Interviewer: How does a minibinder grip a surface where acidic side chains lie beside greasy strands? That is the problem on this cyanobacterial DUF1795 domain-containing protein.

The target: MRTNQRKAIRRLMVEGIVVVAGLGLWPTMPAVAYEPVAPWQLAQGSVYSSSAGRFEIAFPTPPEVTTEDDDIEGDPVEIHLFESFTTTSQYMVAYADLPPAFLSQGATSVLDQLRDSTFDDIDIDALMASEVDVQLSNYPGRRYRYSDNDGAIDMRLYLANERAYVLVAVDSNETDVDRFISSFVLR

The starting binder: MFKEYKKELLKLVSGGKPSVKGILIAMLLRRLYRLFKKLSSSSSSSSSSLRRIIRSLVSRLQRFFSHNPELQKLFQEFVQDLIREFRRRRR

This is the structural model for those sequences.
């Protein structure tokens, strides 16, 4: 309703120091201990393993790991996210154990609602139109793909019993997208 | 607020049409919004890792927009509004 008026004001308020004032601490974190990957591991690809997540996948760089609390129809859900991104790419795995009441709706209904939740803030009709039913280790899932001259996107939903998995790969190099998605293994 | 900024940024990036670049930006903007929201409700013990991730994501998005001054200005305004919105909620 008031969007047009705020656009004019915004052009007068451009500053390059926004992160400093808003977050309280400007300095970068202390050096994080990052163990170097052995050269032979780089030649064979980097496989990330999560025991709690019951999966392995080849992230191009070590992922950042976070958790988020959410809910499905009032039932609490803890989402575990593993992310690696650059200015031109994003690679993500997320998992959550779903409430029994939600699971009882059946795989099609569960996957439909996970899809709608995943894309809620992303108005991307082309990606939605690409929907295909898939399986991983006989578990039901969905695949979404889009590509153009700038690269490729592959998104996967899988429902492995009580656990939902969401995979996202976006990169200018479609081969890298395919490698990430195809490297996903349930444990 | 977030949907309006997202719509304006995507219009400048892709003209409102589907594109890989536009979808990536939309996903990163959604992630940034969720991180600010989580920061505003988080305990102090989890705040430092969230701030690090937010700074990294903001920096990468700023670099992504660096070749278009109008995009850069709009994104900086968006981040300022996020900071004001979620700082206000902490009070």
């Amino acid at each position: 309703m008031r969007t047009n008026q705020r656009k004019a004001i915004r052009r007068l308020m451009v500053e390059g120091i926004v992160v400093v004032a808003g977050l309280g601490l400007w300095p970068t974190m202390p050096a994080v201990a990052y163990e170097p990957v052995a050269p032979w591991q780089l030649a064979q690809g980097s496989v990330y393993s999560s025991s709690a997540g019951r999966f392995e996948i080849a992230f191009p760089t070590p992922p950042e790991v976070t958790t988020e609390d959410d809910d499905i129809e009032g039932d609490p859900v803890e989402i575990h996210l593993f992310e690696s991104f650059t200015t031109t790419s994003q690679y993500m795995v997320a998992y959550a154990d779903l409430p029994p009441a939600f699971l009882s709706q059946g795989a099609t209904s569960v996957l439909d609602q996970l899809r709608d939740s995943t894309f809620d803030d992303i108005d991307i009709d082309a990606l939605m139109a690409s929907e295909v039913d898939v399986q991983l280790s006989n578990y039901p899932g969905r695949r979404y793909r889009y590509s153009d001259n700038d690269g490729a996107i592959d998104m996967r939903l899988y429902l492995a019993n009580e656990r939902a998995y969401v995979l996202v790969a976006v990169d200018s190099n479609e081969t890298d997208v395919d490698r990430f998605i195809s490297s996903f293994v349930l444990r | 607020m977030f949907k309006e900024y997202k719509k304006e940024l995507l219009k400048l990036v892709s003209g409102g049409k589907p594109s890989v670049k536009g979808i990536l930006i939309a996903m990163l903007l959604r992630r940034l919004y969720r991180l600010f929201k989580k920061l505003s409700s988080s305990s102090s013990s989890s705040s430092s890792s969230l701030r690090r991730i937010i700074r990294s994501l903001v920096s990468r998005l700023q670099r992504f927009f660096s070749h278009n001054p109008e995009l850069q200005k709009l994104f900086q305004e968006f981040v300022q509004d996020l900071i004001r919105e979620f700082r206000r909620r902490r009070r």

Designer: It has to cover the greasy parts without leaving buried charges unpartnered. Every structure and binding change here is a computer prediction, not a measurement. Replacements are in the binder, and the residues they touch are the target's. Each mutant is compared with the baseline, the best design so far.

Interviewer: What do E4R and V20P do?

Designer: E4 has no steady contact. V20, on the second helix, sits against Y146, I153 and their neighbors, its backbone hydrogen-bonding to D148. Predicted binding is essentially unchanged. Proline, lacking an amide hydrogen, loses that bond but keeps most of the packing, which may suffice.

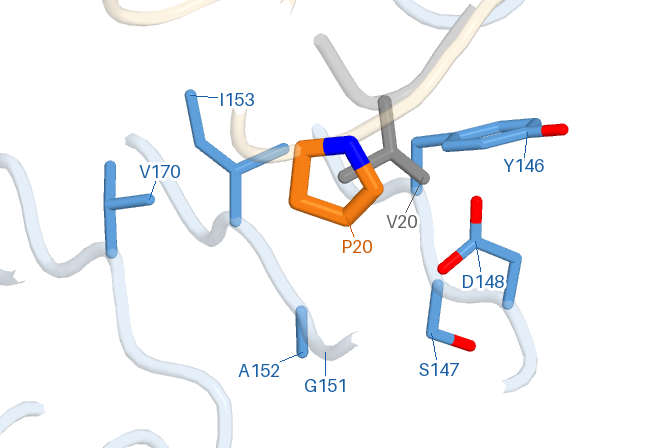
V20P by target Y146, D148 and I153, with the old side chain gray, the new orange and the target blue. The close-ups each come from a single predicted structure, whose polar contacts are dashed; some don't hold up in repeat predictions, and the text doesn't count them.

Interviewer: And R51Y, V58A and E77S, in the third and fourth helices?

Designer: None of the originals holds the target steadily. The prediction comes out level. Y51 reaches M13 and I17, and A58 meets W26, without evident benefit.

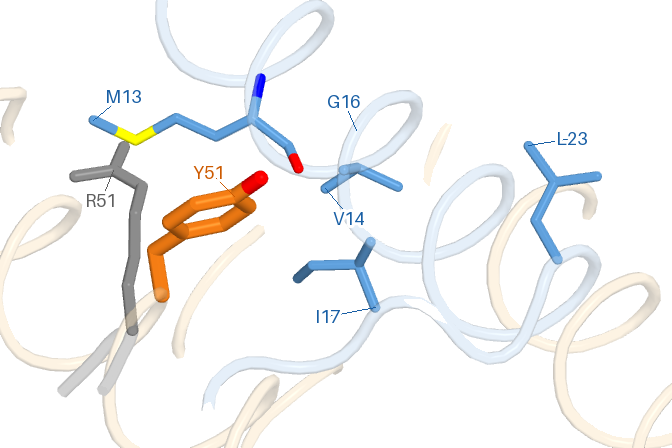
R51Y near target M13 and I17.

Interviewer: What about S19H, I54L, Q76V and Q80Y?

Designer: S19, in a loop, grazes Y146 and D148; Q76 and Q80 brush V18; I54 has no partner. This mutant is less likely to bind, by the model. H19 gains a hydrogen bond to D150 and the brushes with V18 vanish, which hardly explains it.

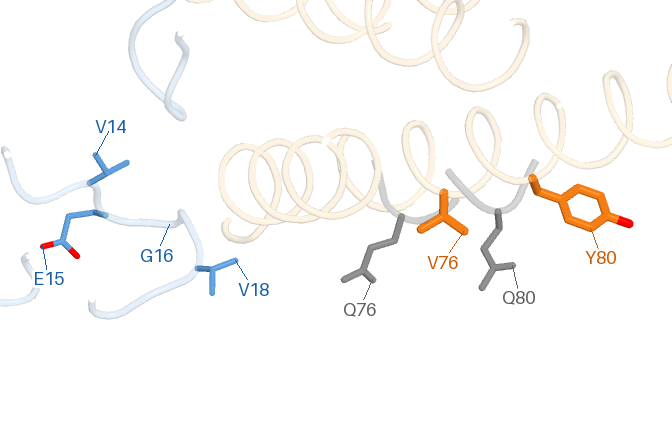
Q80Y and Q76V near target E15 and V18.

Interviewer: Suppose V20P comes with R30K, L35Q and I53N?

Designer: On the second helix, R30 binds the S117 and T118 backbone and pairs with D121, while L35 is free. I53 skims E64 and T66. The modelled interface improves, making this the baseline. K30 bonds to the S117 and D120 backbone, and Q35 to E68. Polar groups plausibly suit this acidic surface, though no single replacement can claim the gain.

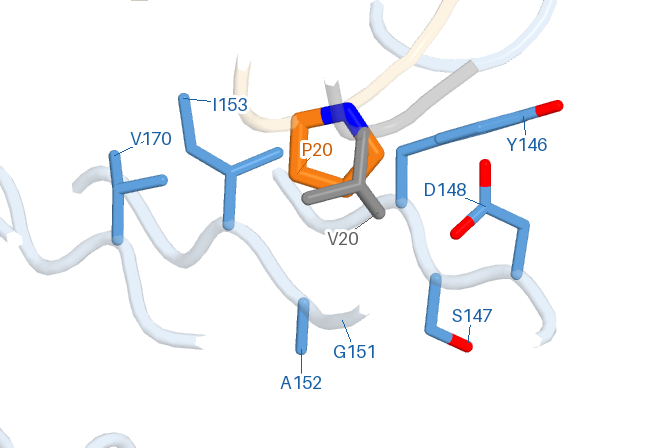
V20P against target Y146, A152 and I153.

Interviewer: How do I23A, L32E and F64S fare?

Designer: I23 nestles among I124, L127 and I153, F64 rests on T87 and T88, and L32 lacks a partner. They are predicted to weaken binding drastically, leaving no reliable placement for the binder. Stripping away two hydrophobic contacts may be responsible.

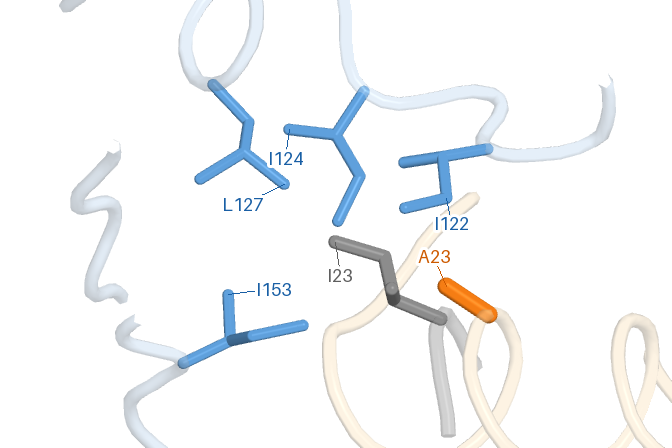
I23A beside target I122, I124, L127 and I153.

Interviewer: L50F and L57P, both in the third helix?

Designer: Only L57 touches the target, at A21. The pair comes out behind in the prediction. Neither new residue makes steady contact, and a mid-helix proline may distort the fold.

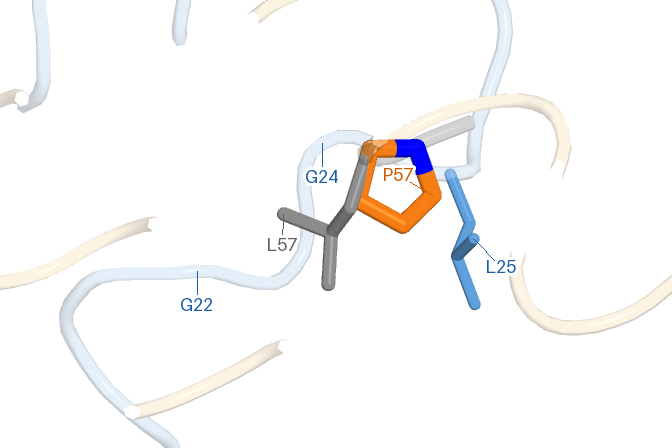
L57P near target G22 and L25, with the old binder laid onto the new pose.

Interviewer: What happens with L24N and S56R?

Designer: L24 lies against Q90 and V170, and S56 barely reaches W26. The change is computed to be favorable, and both join the baseline. N24 keeps that packing and hydrogen-bonds to Q90, while R56 forms a salt bridge with E64. Matching each partner's polarity probably helps, though the two share the credit.

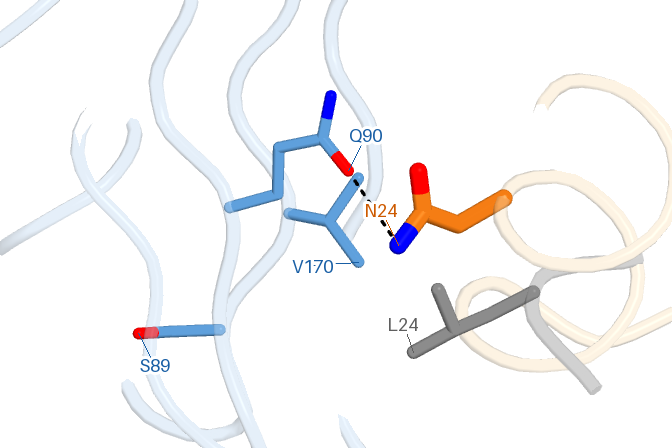
L24N beside target Q90 and V170.

Interviewer: And K3G with R90K, at the binder's ends?

Designer: K3 just grazes D121, and R90 has no steady contact. The model sees no real difference. Neither new residue engages the target, so little seems at stake.

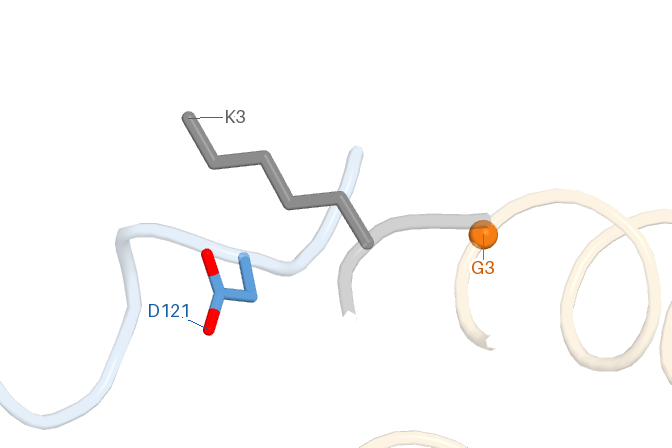
K3G near target D121.

Interviewer: Take P20A, R60I and F75W.

Designer: P20 fills the patch around Y146 and I153. R60, on the third helix, pairs with E83 and leans on F85; F75 is unengaged. The modelled interface deteriorates. Alanine reaches only A152 and I153, and isoleucine keeps F85 but cannot form a salt bridge. Either loss could matter.

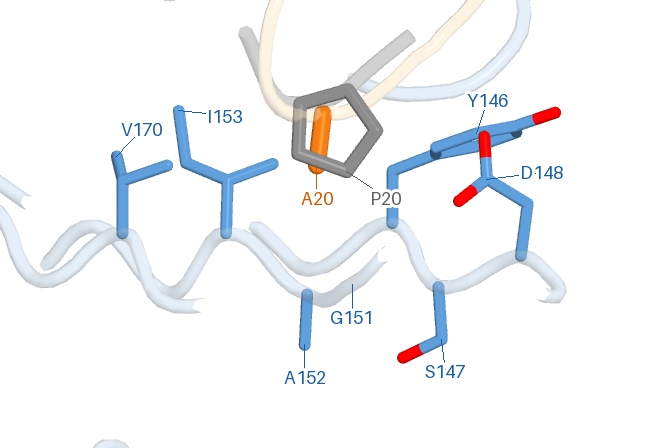
P20A facing target Y146, A152 and I153.

Interviewer: What of N24S, R34I, R60F and Q76V?

Designer: N24 bonds to Q90, R34 pairs with D70, R60 with E83, and Q76 is free. Binding is predicted to weaken. S24 keeps the hydrogen bond, but I34 and F60 offer only packing, on L12 and F85. The lost salt bridges are plausible causes.

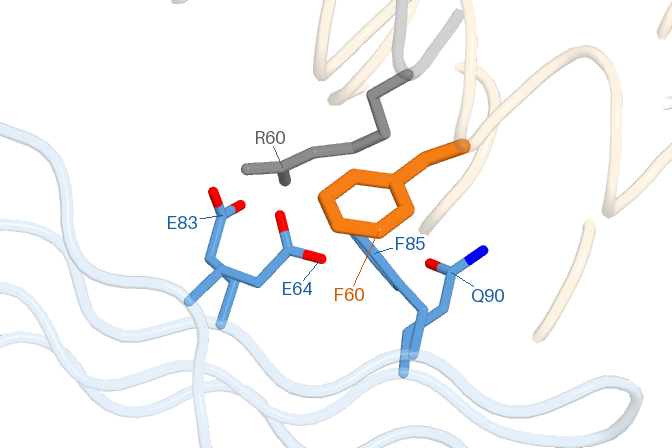
R60F near target E83 and F85.

Interviewer: How about N24M, I54Y and V58W?

Designer: Of these, only N24 has partners, Q90 and V170. The mutant falls behind in the prediction. Methionine touches both but loses the hydrogen bond, which may be the cost; the new aromatics find no steady contact.

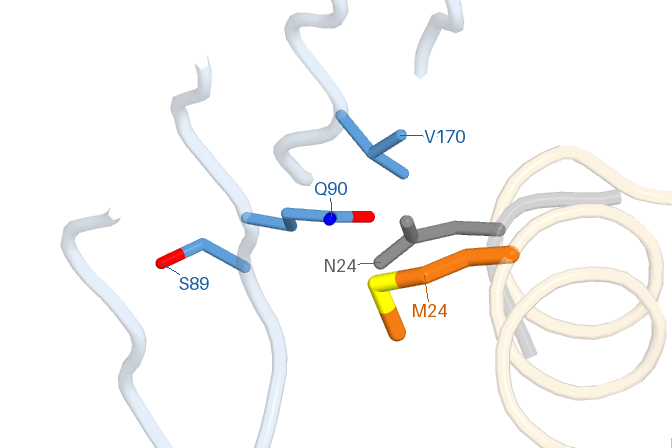
N24M beside target Q90 and V170.

Interviewer: Then K6R, K30H, Q35R and V58N?

Designer: K6, on the first helix, binds the D121 backbone, and K30 that of S117, T118 and D120. Q35 rests on E68; V58 is free. The set is computed to be unfavorable. R6 keeps its bond and R35 pairs with E68, but H30 retains only the D120 bond, perhaps being too short for the others.

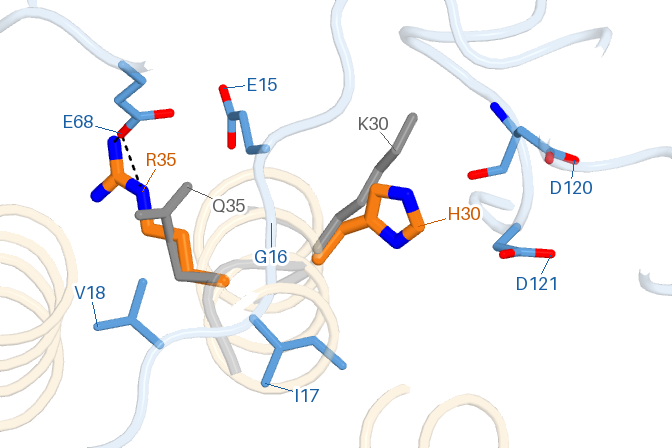
K30H and Q35R near target D120, D121 and E68, with the old binder laid onto the new pose.

Interviewer: What follows from P20M and R60K?

Designer: P20 sits on the Y146 patch, and R60 spans E83 and F85. By the model, this mutant is far less likely to bind. M20 extends to V170, and the binder's P18 and I23 lose Y146, suggesting that bulk displaces the helix. K60 pairs with E64 and E83 but leaves F85, which could also contribute.

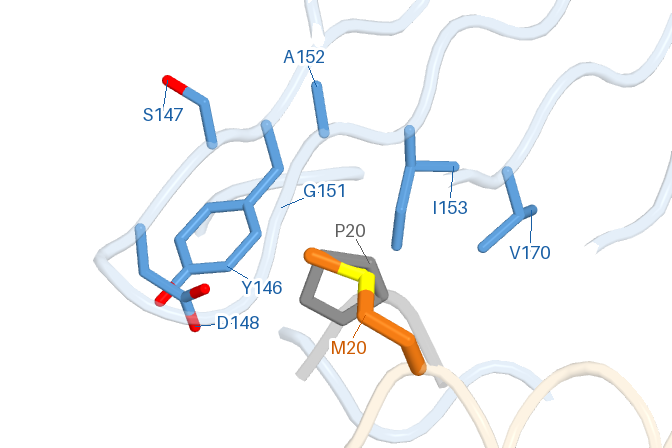
P20M among target Y146, I153 and V170.

Interviewer: And Q35M with N53H?

Designer: Q35 touches E68, and N53 now bonds to the T67 backbone. The modelled interface gets worse. Both contacts disappear, as does the salt bridge from the binder's K38 to D70. The amides seem better suited to this polar strand.

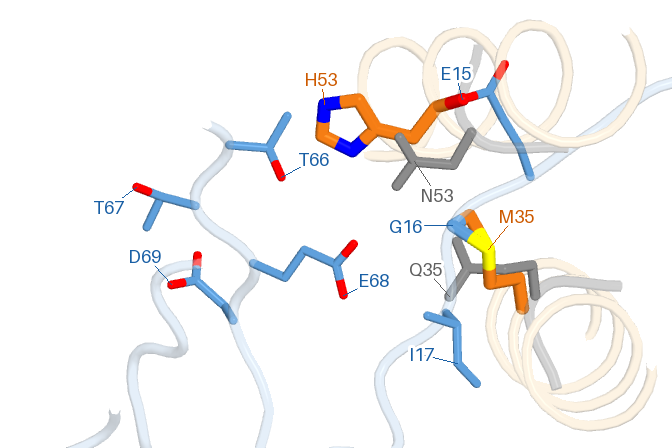
N53H and Q35M near target T67 and E68.

Interviewer: What about S49K, R63A and F64M, along the third helix?

Designer: S49 is unengaged, R63 skims F85 and T87, and F64 lies on T87. They are predicted to strengthen binding and enter the baseline. K49 hydrogen-bonds to T67 and pairs with D69 and E78, while M64 keeps T87 and A63 barely meets it. The new charge pairing is the likeliest reason, though it is not isolated.

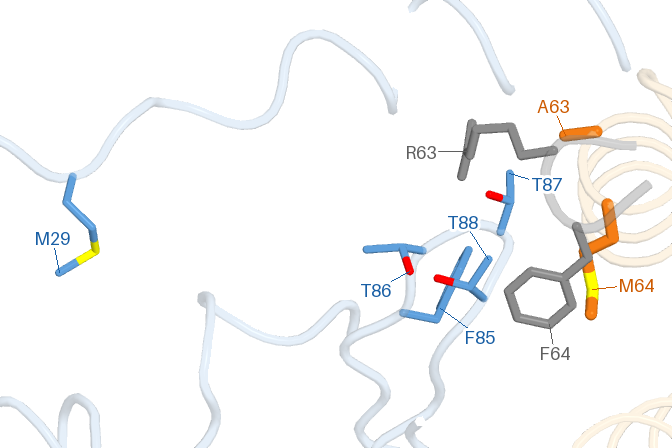
F64M and R63A near target F85 and T87.

Interviewer: Consider P20V, K30R, Q35S and M64Y.

Designer: P20 covers the Y146 patch, K30 binds the S117 and D120 backbone, Q35 touches E68, and M64 touches T87. This comes out far behind in the prediction. V20 regains its bond to D148 and R30 pairs with D120, but S35 loses E68 and Y64 only grazes T87. The binder's R31 and K38 also lose salt bridges to E68 and D70, although K38 picks up E68. Valine matched proline earlier, so the cause may lie elsewhere.

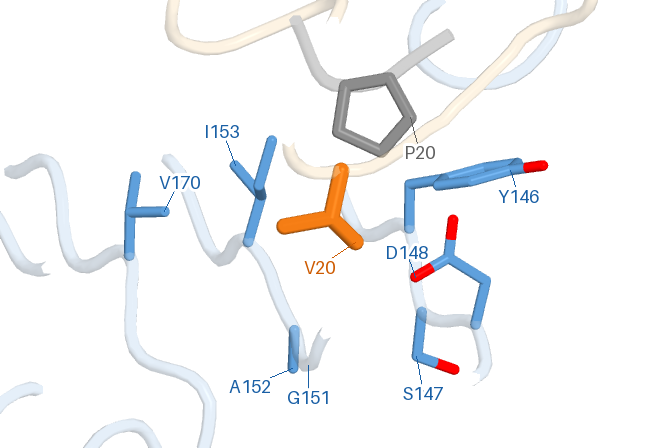
P20V beside target Y146, D148 and I153.

Interviewer: And F2N, S19D, P20H and R31Q?

Designer: F2 rests on D121, S19 brushes Y146 and D148, P20 occupies the patch, and R31 pairs with E68 and E83. The change is computed to be strongly unfavorable, and no dependable pose emerges. Acid near D148, crowding at position 20 and a lost positive charge could each contribute.

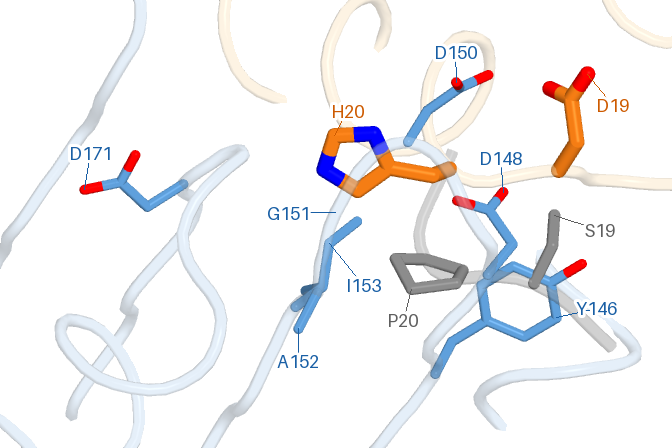
P20H and S19D near target Y146, D148 and D150.

Interviewer: Which design stands best overall?

Designer: The one carrying V20P, L24N, R30K, L35Q, S49K, I53N, S56R, R63A and F64M. It is far more likely to bind than the start, by the model, and its interface is confidently predicted.

Its sequence: MFKEYKKELLKLVSGGKPSPKGINIAMLLKRLYRQFKKLSSSSSSSSSKLRRNIRRLVSRLQAMFSHNPELQKLFQEFVQDLIREFRRRRR

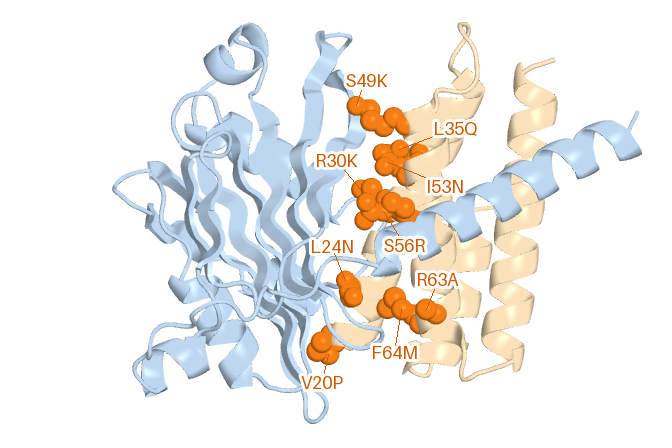
The final complex, target pale blue and binder pale orange, with side chains that differ from the start as orange spheres.

Interviewer: So what does this target want?

Designer: The predictions favor a hydrophobic center with polar and positive surroundings, although the replacements came in groups, so individual preferences are inferences. On the binder's second helix, compact P20 and nonpolar I23 and M27 cover the target's Y146, I153, I122 and I124. Binder N24 offers an amide to target Q90, and binder K30 reaches the backbone around target S117 and D120.

The target's acidic stretch from E64 to E83 suits positive side chains at binder positions 31, 34, 38, 49, 56 and 60, with amides at 35 and 53. Binder position 64 supplies nonpolar packing on target T87.

The predictions discourage shrinking or enlarging binder position 20, trimming 23, trading salt bridges for grease, and putting proline in the middle of the third helix.